# Fitting a minibinder to a VOC domain-containing protein

A tryptophan sits on a strand at the heart of this site on a VOC domain-containing protein, with methionines and a histidine on neighbouring strands and more tryptophans in nearby loops. A 76-residue minibinder was modelled with its own strands across this surface. All structures and binding changes here came from computation, and none was checked by experiment.

Target sequence: MKNVTVSWFEIPVQNMERAIAFYETVFDCKLHRQQMGEIDMAWFPWDEAGKGAGGSLVKNDEFYLPSADGVQIYFSSENVDTEIAKVGKAGGKVLSPKKEIAPDIGFMALFMDTEGNRISLHSNQ

Starting binder: RRLRRPVYAGPVTPETVKRKLEEASKNPLGEHEIGDQVLRRVQFRLDGNDYEALAMFRKNPDGSETLLIAKITLLN

Each step mutated the parent, meaning the best design so far. Mutated residues are always the binder's, and the residues they touch are the target's.

## The Trp46 loop and the edges of the site

The first step changed Gln37 to Glu and Ser64 to Thr. Gln37 had hydrogen-bonded to the backbone of Trp46, while Ser64 had no lasting contact. Here the pair sharply lowered predicted binding, and no reliable complex emerged. Glutamate lacks glutamine's ability to donate a hydrogen bond, a possible cause, although neither mutation was tested alone.

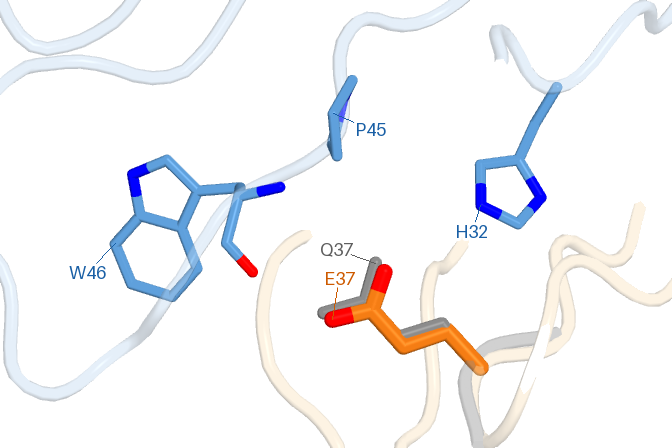
Gln37 to Glu, overlaid on the parent's pose near target His32, Pro45 and Trp46, with the old side chain gray, the new one orange and target residues blue. In every panel, a dashed line is a polar contact in that particular model; the text goes by what most predictions agree on, which may be fewer bonds.

Next came His32 to Asp and Ile69 to Asn. The binder's His32 had met the target's own His32 through packing and a backbone hydrogen bond, and Ile69 had rested against Trp8, Trp43 and Trp46. For this variant, predicted affinity improved, and it became the parent. Asp32 hydrogen-bonded to the backbone of Arg33, and Asn69 kept the tryptophan contacts. Binder Gln37 gained a backbone hydrogen bond to target His32, and binder Lys71 a hydrogen bond to Tyr64. These polar links may have outweighed contacts lost at binder Pro11 and Leu39, but neither mutation could be credited separately.

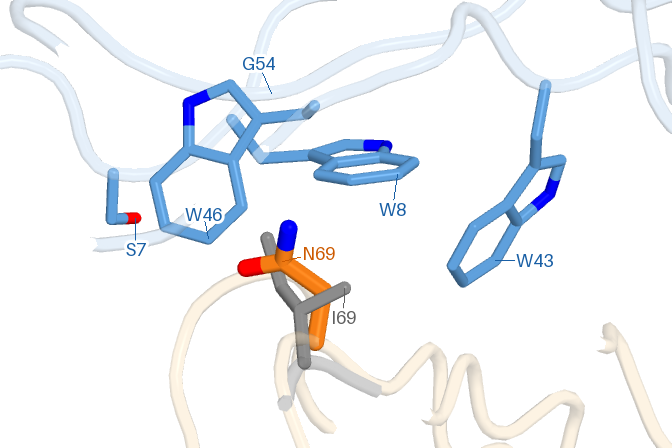
Ile69 to Asn beside target Trp8, Trp43 and Trp46.

Arg4 to Ile was then paired with Thr73 to Val. Arg4 had no persistent partner, and Thr73 only grazed Met36. Together, the changes increased the binder's computed affinity and were carried forward. Ile4 lay against Phe63, while Val73 and binder Arg41 packed against Met36. Valine replaces threonine's hydroxyl with a methyl, which should suit a methionine neighbour, though this step left the contributions unresolved.

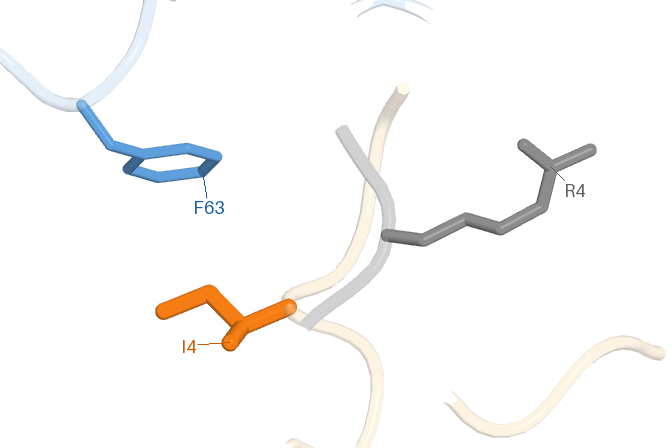
Arg4 to Ile near target Phe63, with the old binder overlaid on the new pose.

## The surface around Trp43

The following step combined Leu54 to Lys with Ala70 to Ile. Leu54 had nestled among Gln34, Met36, Met41 and Trp43, whereas Ala70 just brushed Trp43. Carrying both, the binder was predicted to attach far less firmly, with no dependable pose. A charge in that greasy patch was a plausible cause, but the bulkier isoleucine could also have contributed.

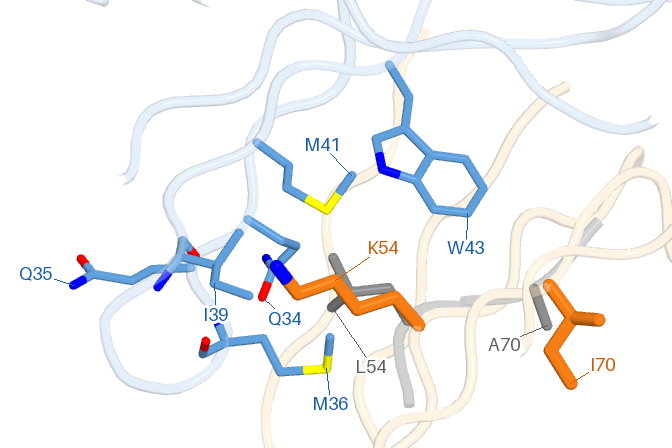
Leu54 to Lys and Ala70 to Ile, overlaid on the parent's pose near target Gln34, Met36, Met41 and Trp43.

Ala9, which touched Trp8 and had a backbone hydrogen bond to Ser7, was changed to Ser. The predicted result was essentially no change from the parent, which was retained. Ser9 still touched Trp8, although the Ser7 bond and the link from binder Lys71 to Tyr64 disappeared. Another small side chain apparently fitted about as well.

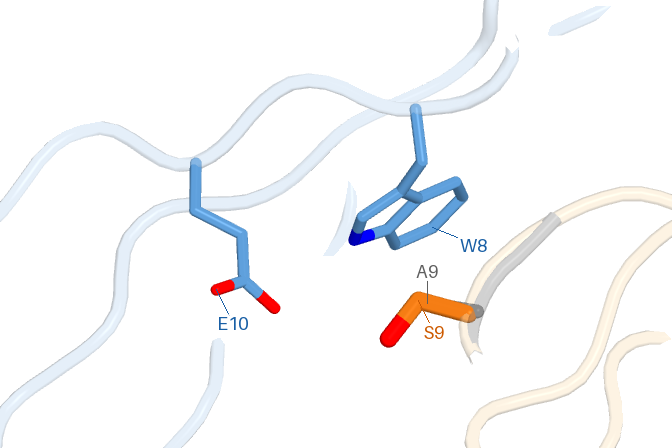
Ala9 to Ser beside target Trp8 and Glu10.

Leu39 to Ala was tried with Lys71 to Leu. Leu39 had covered His32, Gln34 and Trp43. Lys71 had lain along Met36, Met41 and Trp43, forming a salt bridge with Glu10 and a hydrogen bond with Tyr64. Benchmarked against the parent, the variant ranked far lower for predicted binding and yielded no trustworthy pose. Lost packing, a lost charge pair, or both could have been responsible.

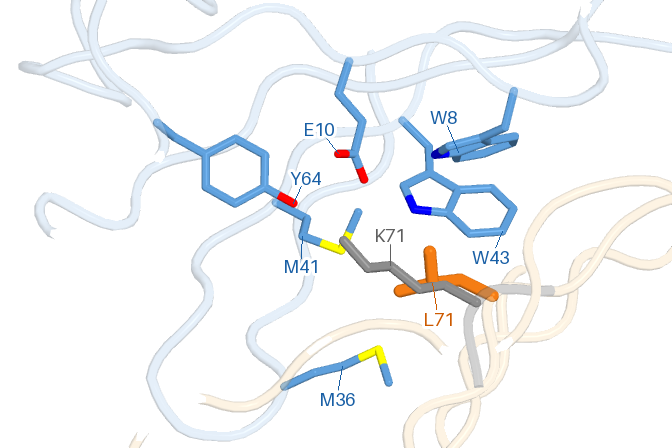
Lys71 to Leu among target Glu10, Met36, Met41, Trp43 and Tyr64.

Leu54, in its methionine-rich patch, was next mutated alone to His. Here the mutation greatly lowered predicted binding. His54 hydrogen-bonded to the backbone of Gln35 but no longer reached Met41, and binder Ile34, Gln37 and Arg41 lost hydrogen bonds. A flat, polar ring probably filled this space less well than leucine.

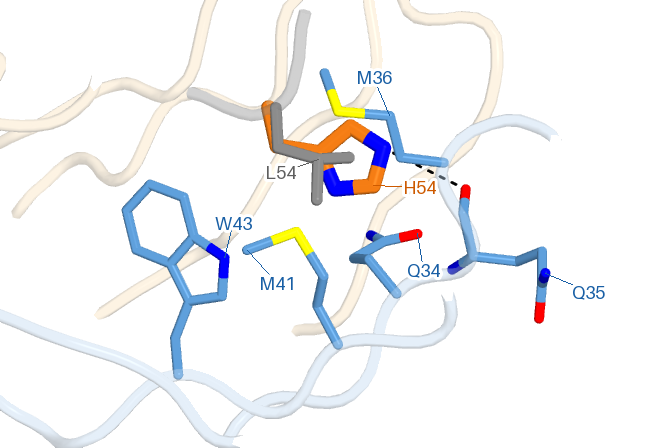
Leu54 to His among target Gln34, Gln35, Met36, Met41 and Trp43.

Ala70, at the fringe of Trp43, then became Thr. For this variant, computed affinity held about steady, and the parent stayed. Thr70 also only skimmed Trp43, suggesting room for a modest neutral side chain but little to gain.

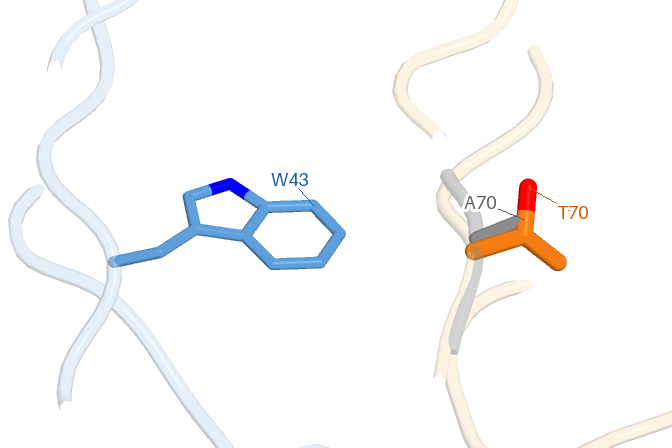
Ala70 to Thr near target Trp43.

The same lightly touching Ala70 was changed to Asp. This change strongly decreased the binder's predicted affinity. Asp70 still hardly met Trp43, but the pose shifted, binder Ile34 and Gln37 lost their backbone bonds to His32, and binder Leu68 left Glu48. Direct contacts did not explain this. Aspartate's charge, or its poor fit in strands, may have disturbed the binder's sheet.

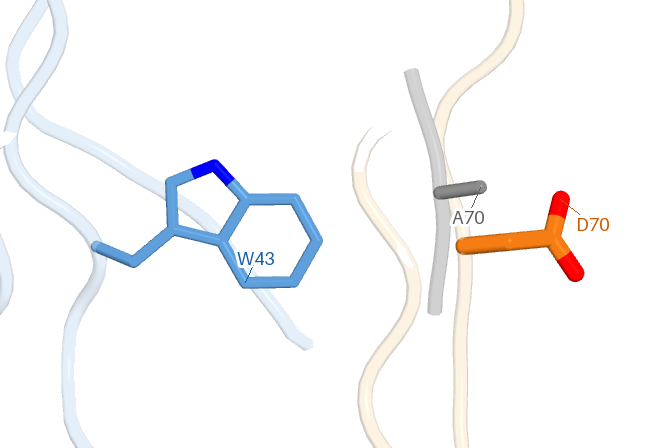
Ala70 to Asp near target Trp43.

Another step took Leu39, lying over His32, Gln34 and Trp43, to Lys. Carrying Lys39, the binder was expected to attach much less firmly, and no convincing complex formed. Burying a charge between the two proteins was probably too costly.

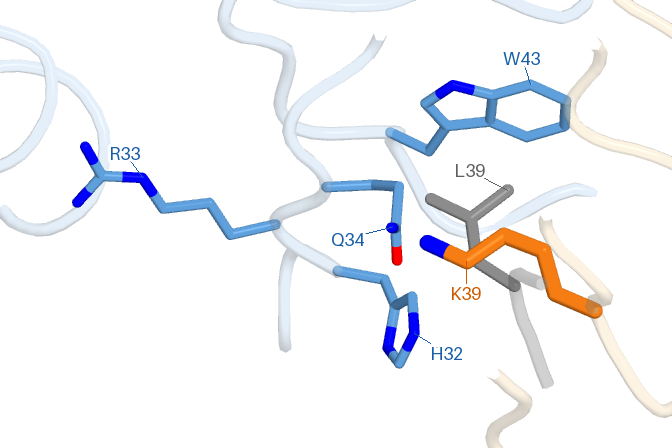
Leu39 to Lys near target His32, Arg33, Gln34 and Trp43.

Leu39 to Ile offered those same neighbours an isomer. The prediction was a regression from the parent. Ile39 kept leucine's partners, but binder Ile34 lost its backbone bond to His32. Branching closer to the backbone may have altered how the strands met, so shape seemed to matter alongside hydrophobicity.

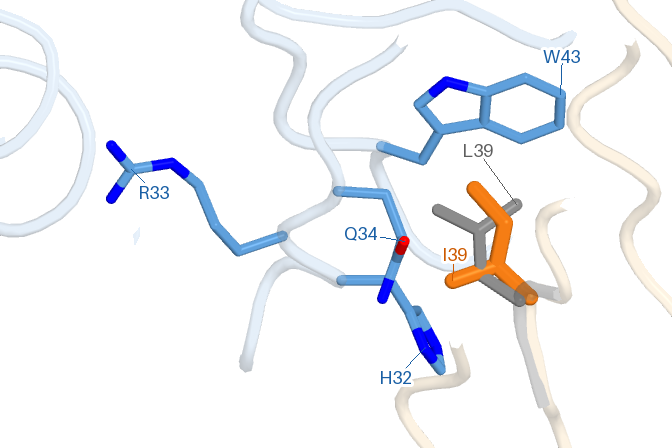
Leu39 to Ile near target His32, Arg33, Gln34 and Trp43.

## From the Trp46 loop across to the Met36 strand

Leu68, which leaned on Trp46 and Glu48, was changed to Gly. Set against the parent, this variant ranked higher for predicted binding and replaced it. Gly68 scarcely touched Trp46, but binder Gln37, Met56 and Arg58 now packed against that ring, while binder Asn69 let go of it. Removing the side chain probably allowed the tryptophan a better seat.

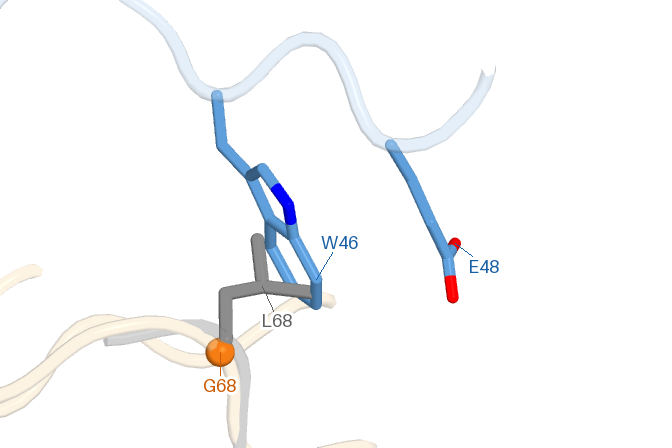
Leu68 to Gly beside target Trp46 and Glu48.

In the new parent, Leu39 still covered His32, Gln34 and Trp43, and it was mutated to Tyr. Here the mutation lowered predicted binding steeply. Tyr39 retained His32 and Trp43 but lost Gln34, and binder Ala9, Glu31 and Asp32 lost hydrogen bonds. The ring was probably too large, prying neighbouring strands away from the target.

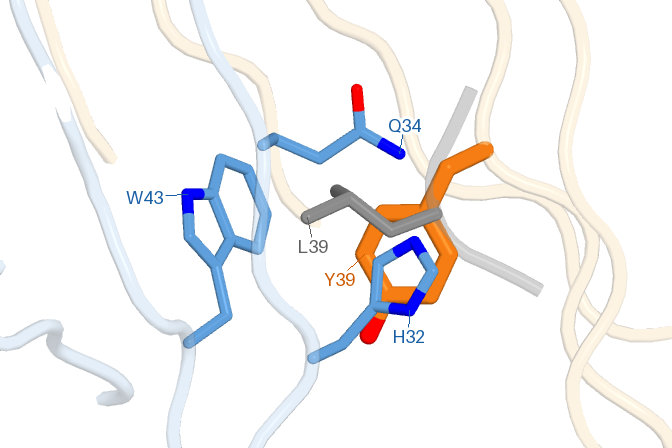
Leu39 to Tyr near target His32, Gln34 and Trp43.

Ala9, beside Trp8 and backbone-bonded to Ser7, was next changed to Met. For this variant, modelled affinity declined. Met9 reached Trp43 as well as Trp8, while the Ser7 bond and binder Lys71's bond to Tyr64 vanished. Serine had lost those same bonds without penalty, so crowding was the likelier explanation.

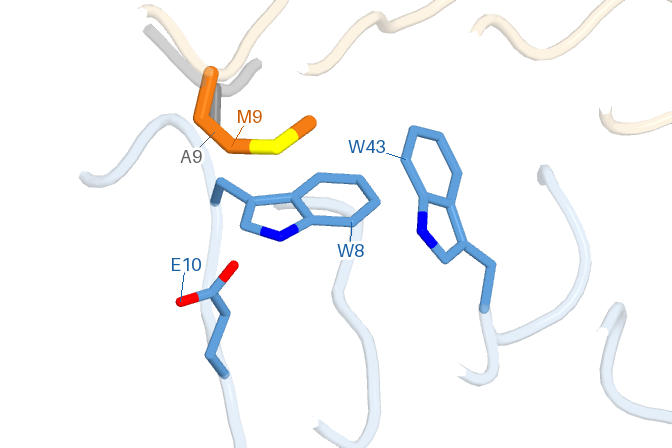
Ala9 to Met beside target Trp8, Glu10 and Trp43.

Arg2 to Lys came with Gly68 to Lys. Arg2 had formed a salt bridge with Glu38 and touched Glu62 and Phe63, while Gly68 had minimal contact with Trp46. These changes greatly decreased the binder's predicted affinity. Lys2 kept only the salt bridge. Lys68 packed on Trp46 and bonded to its backbone, but binder Gln37, Met56 and Arg58 lost their packing there. That fitted the idea that bulk at position 68 interferes, though Lys2 may have shared the blame.

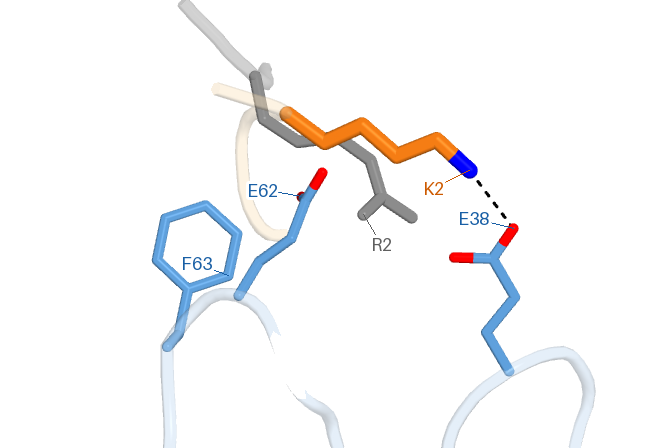
Arg2 to Lys near target Glu38, Glu62 and Phe63.

Glu31 to Gly was combined with Leu39 to Phe. Glu31 had made a backbone hydrogen bond to Gln34, which Leu39 touched along with His32 and Trp43. Carrying both, the binder was predicted to hold far less firmly. Gly31 had no stable contact, and Phe39 lost Gln34. The resemblance to Tyr39 suggested aromatic crowding, but glycine could also have loosened its strand.

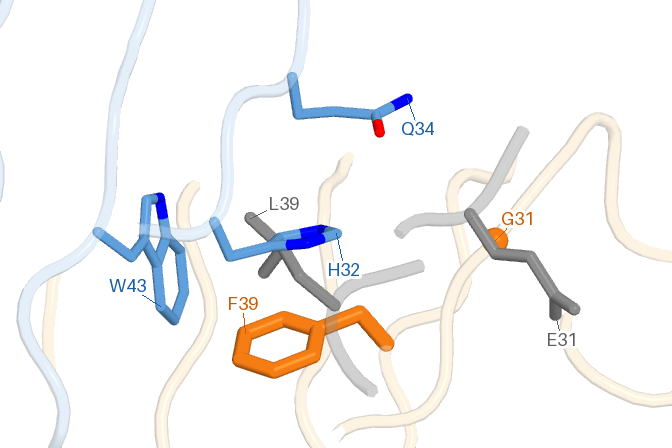
Leu39 to Phe and Glu31 to Gly near target His32, Gln34 and Trp43.

Ile4, by now only grazing Phe63, was returned to Arg. The prediction was an improvement on the parent, and the mutation was kept. Unlike the original arginine, this one hydrogen-bonded to the backbone of Met36 and packed against Met36 and Gly37. The intervening mutations may have brought that backbone within reach. The result also hinted that Val73 had driven the earlier paired gain, although the background had since changed.

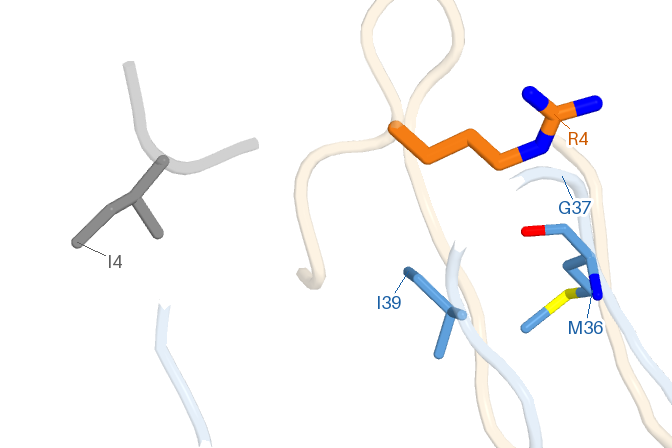
Ile4 to Arg near target Met36, Gly37 and Ile39, with the old binder overlaid on the new pose.

That variant was the best overall, with a confidently modelled interface and far better predicted binding than the start. It retained His32 to Asp, Leu68 to Gly, Ile69 to Asn and Thr73 to Val.

Final binder: RRLRRPVYAGPVTPETVKRKLEEASKNPLGEDEIGDQVLRRVQFRLDGNDYEALAMFRKNPDGSETLGNAKIVLLN

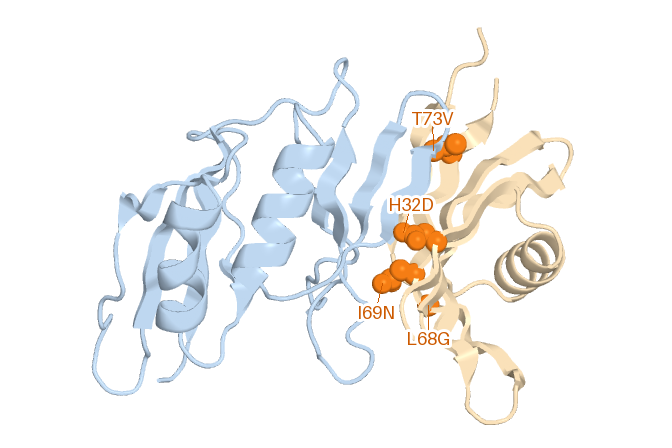
The final complex, with the target pale blue, the binder pale orange and side chains that differ from the start as orange spheres.

## What the target wants

The predictions favored leucine at binder positions 39 and 54, covering target Trp43 and its neighbours. Lysine, tyrosine and even isoleucine fared worse at 39, as did histidine at 54. They also favored glycine at 68, leaving binder Gln37, Met56 and Arg58 to gather around target Trp46, and arginine at 4 to reach the backbone of target Met36.

The best model also used binder Lys71 to pair with target Glu10, Val73 against Met36, Asp32 at the Arg33 backbone and Asn69 beside Trp8 and Trp43, though these positions were only mutated in pairs. Small, neutral side chains were favored at binder positions 9 and 70. The predictions argued against bulk at 9 and 68, aspartate at 70, and charge in the hydrophobic centre.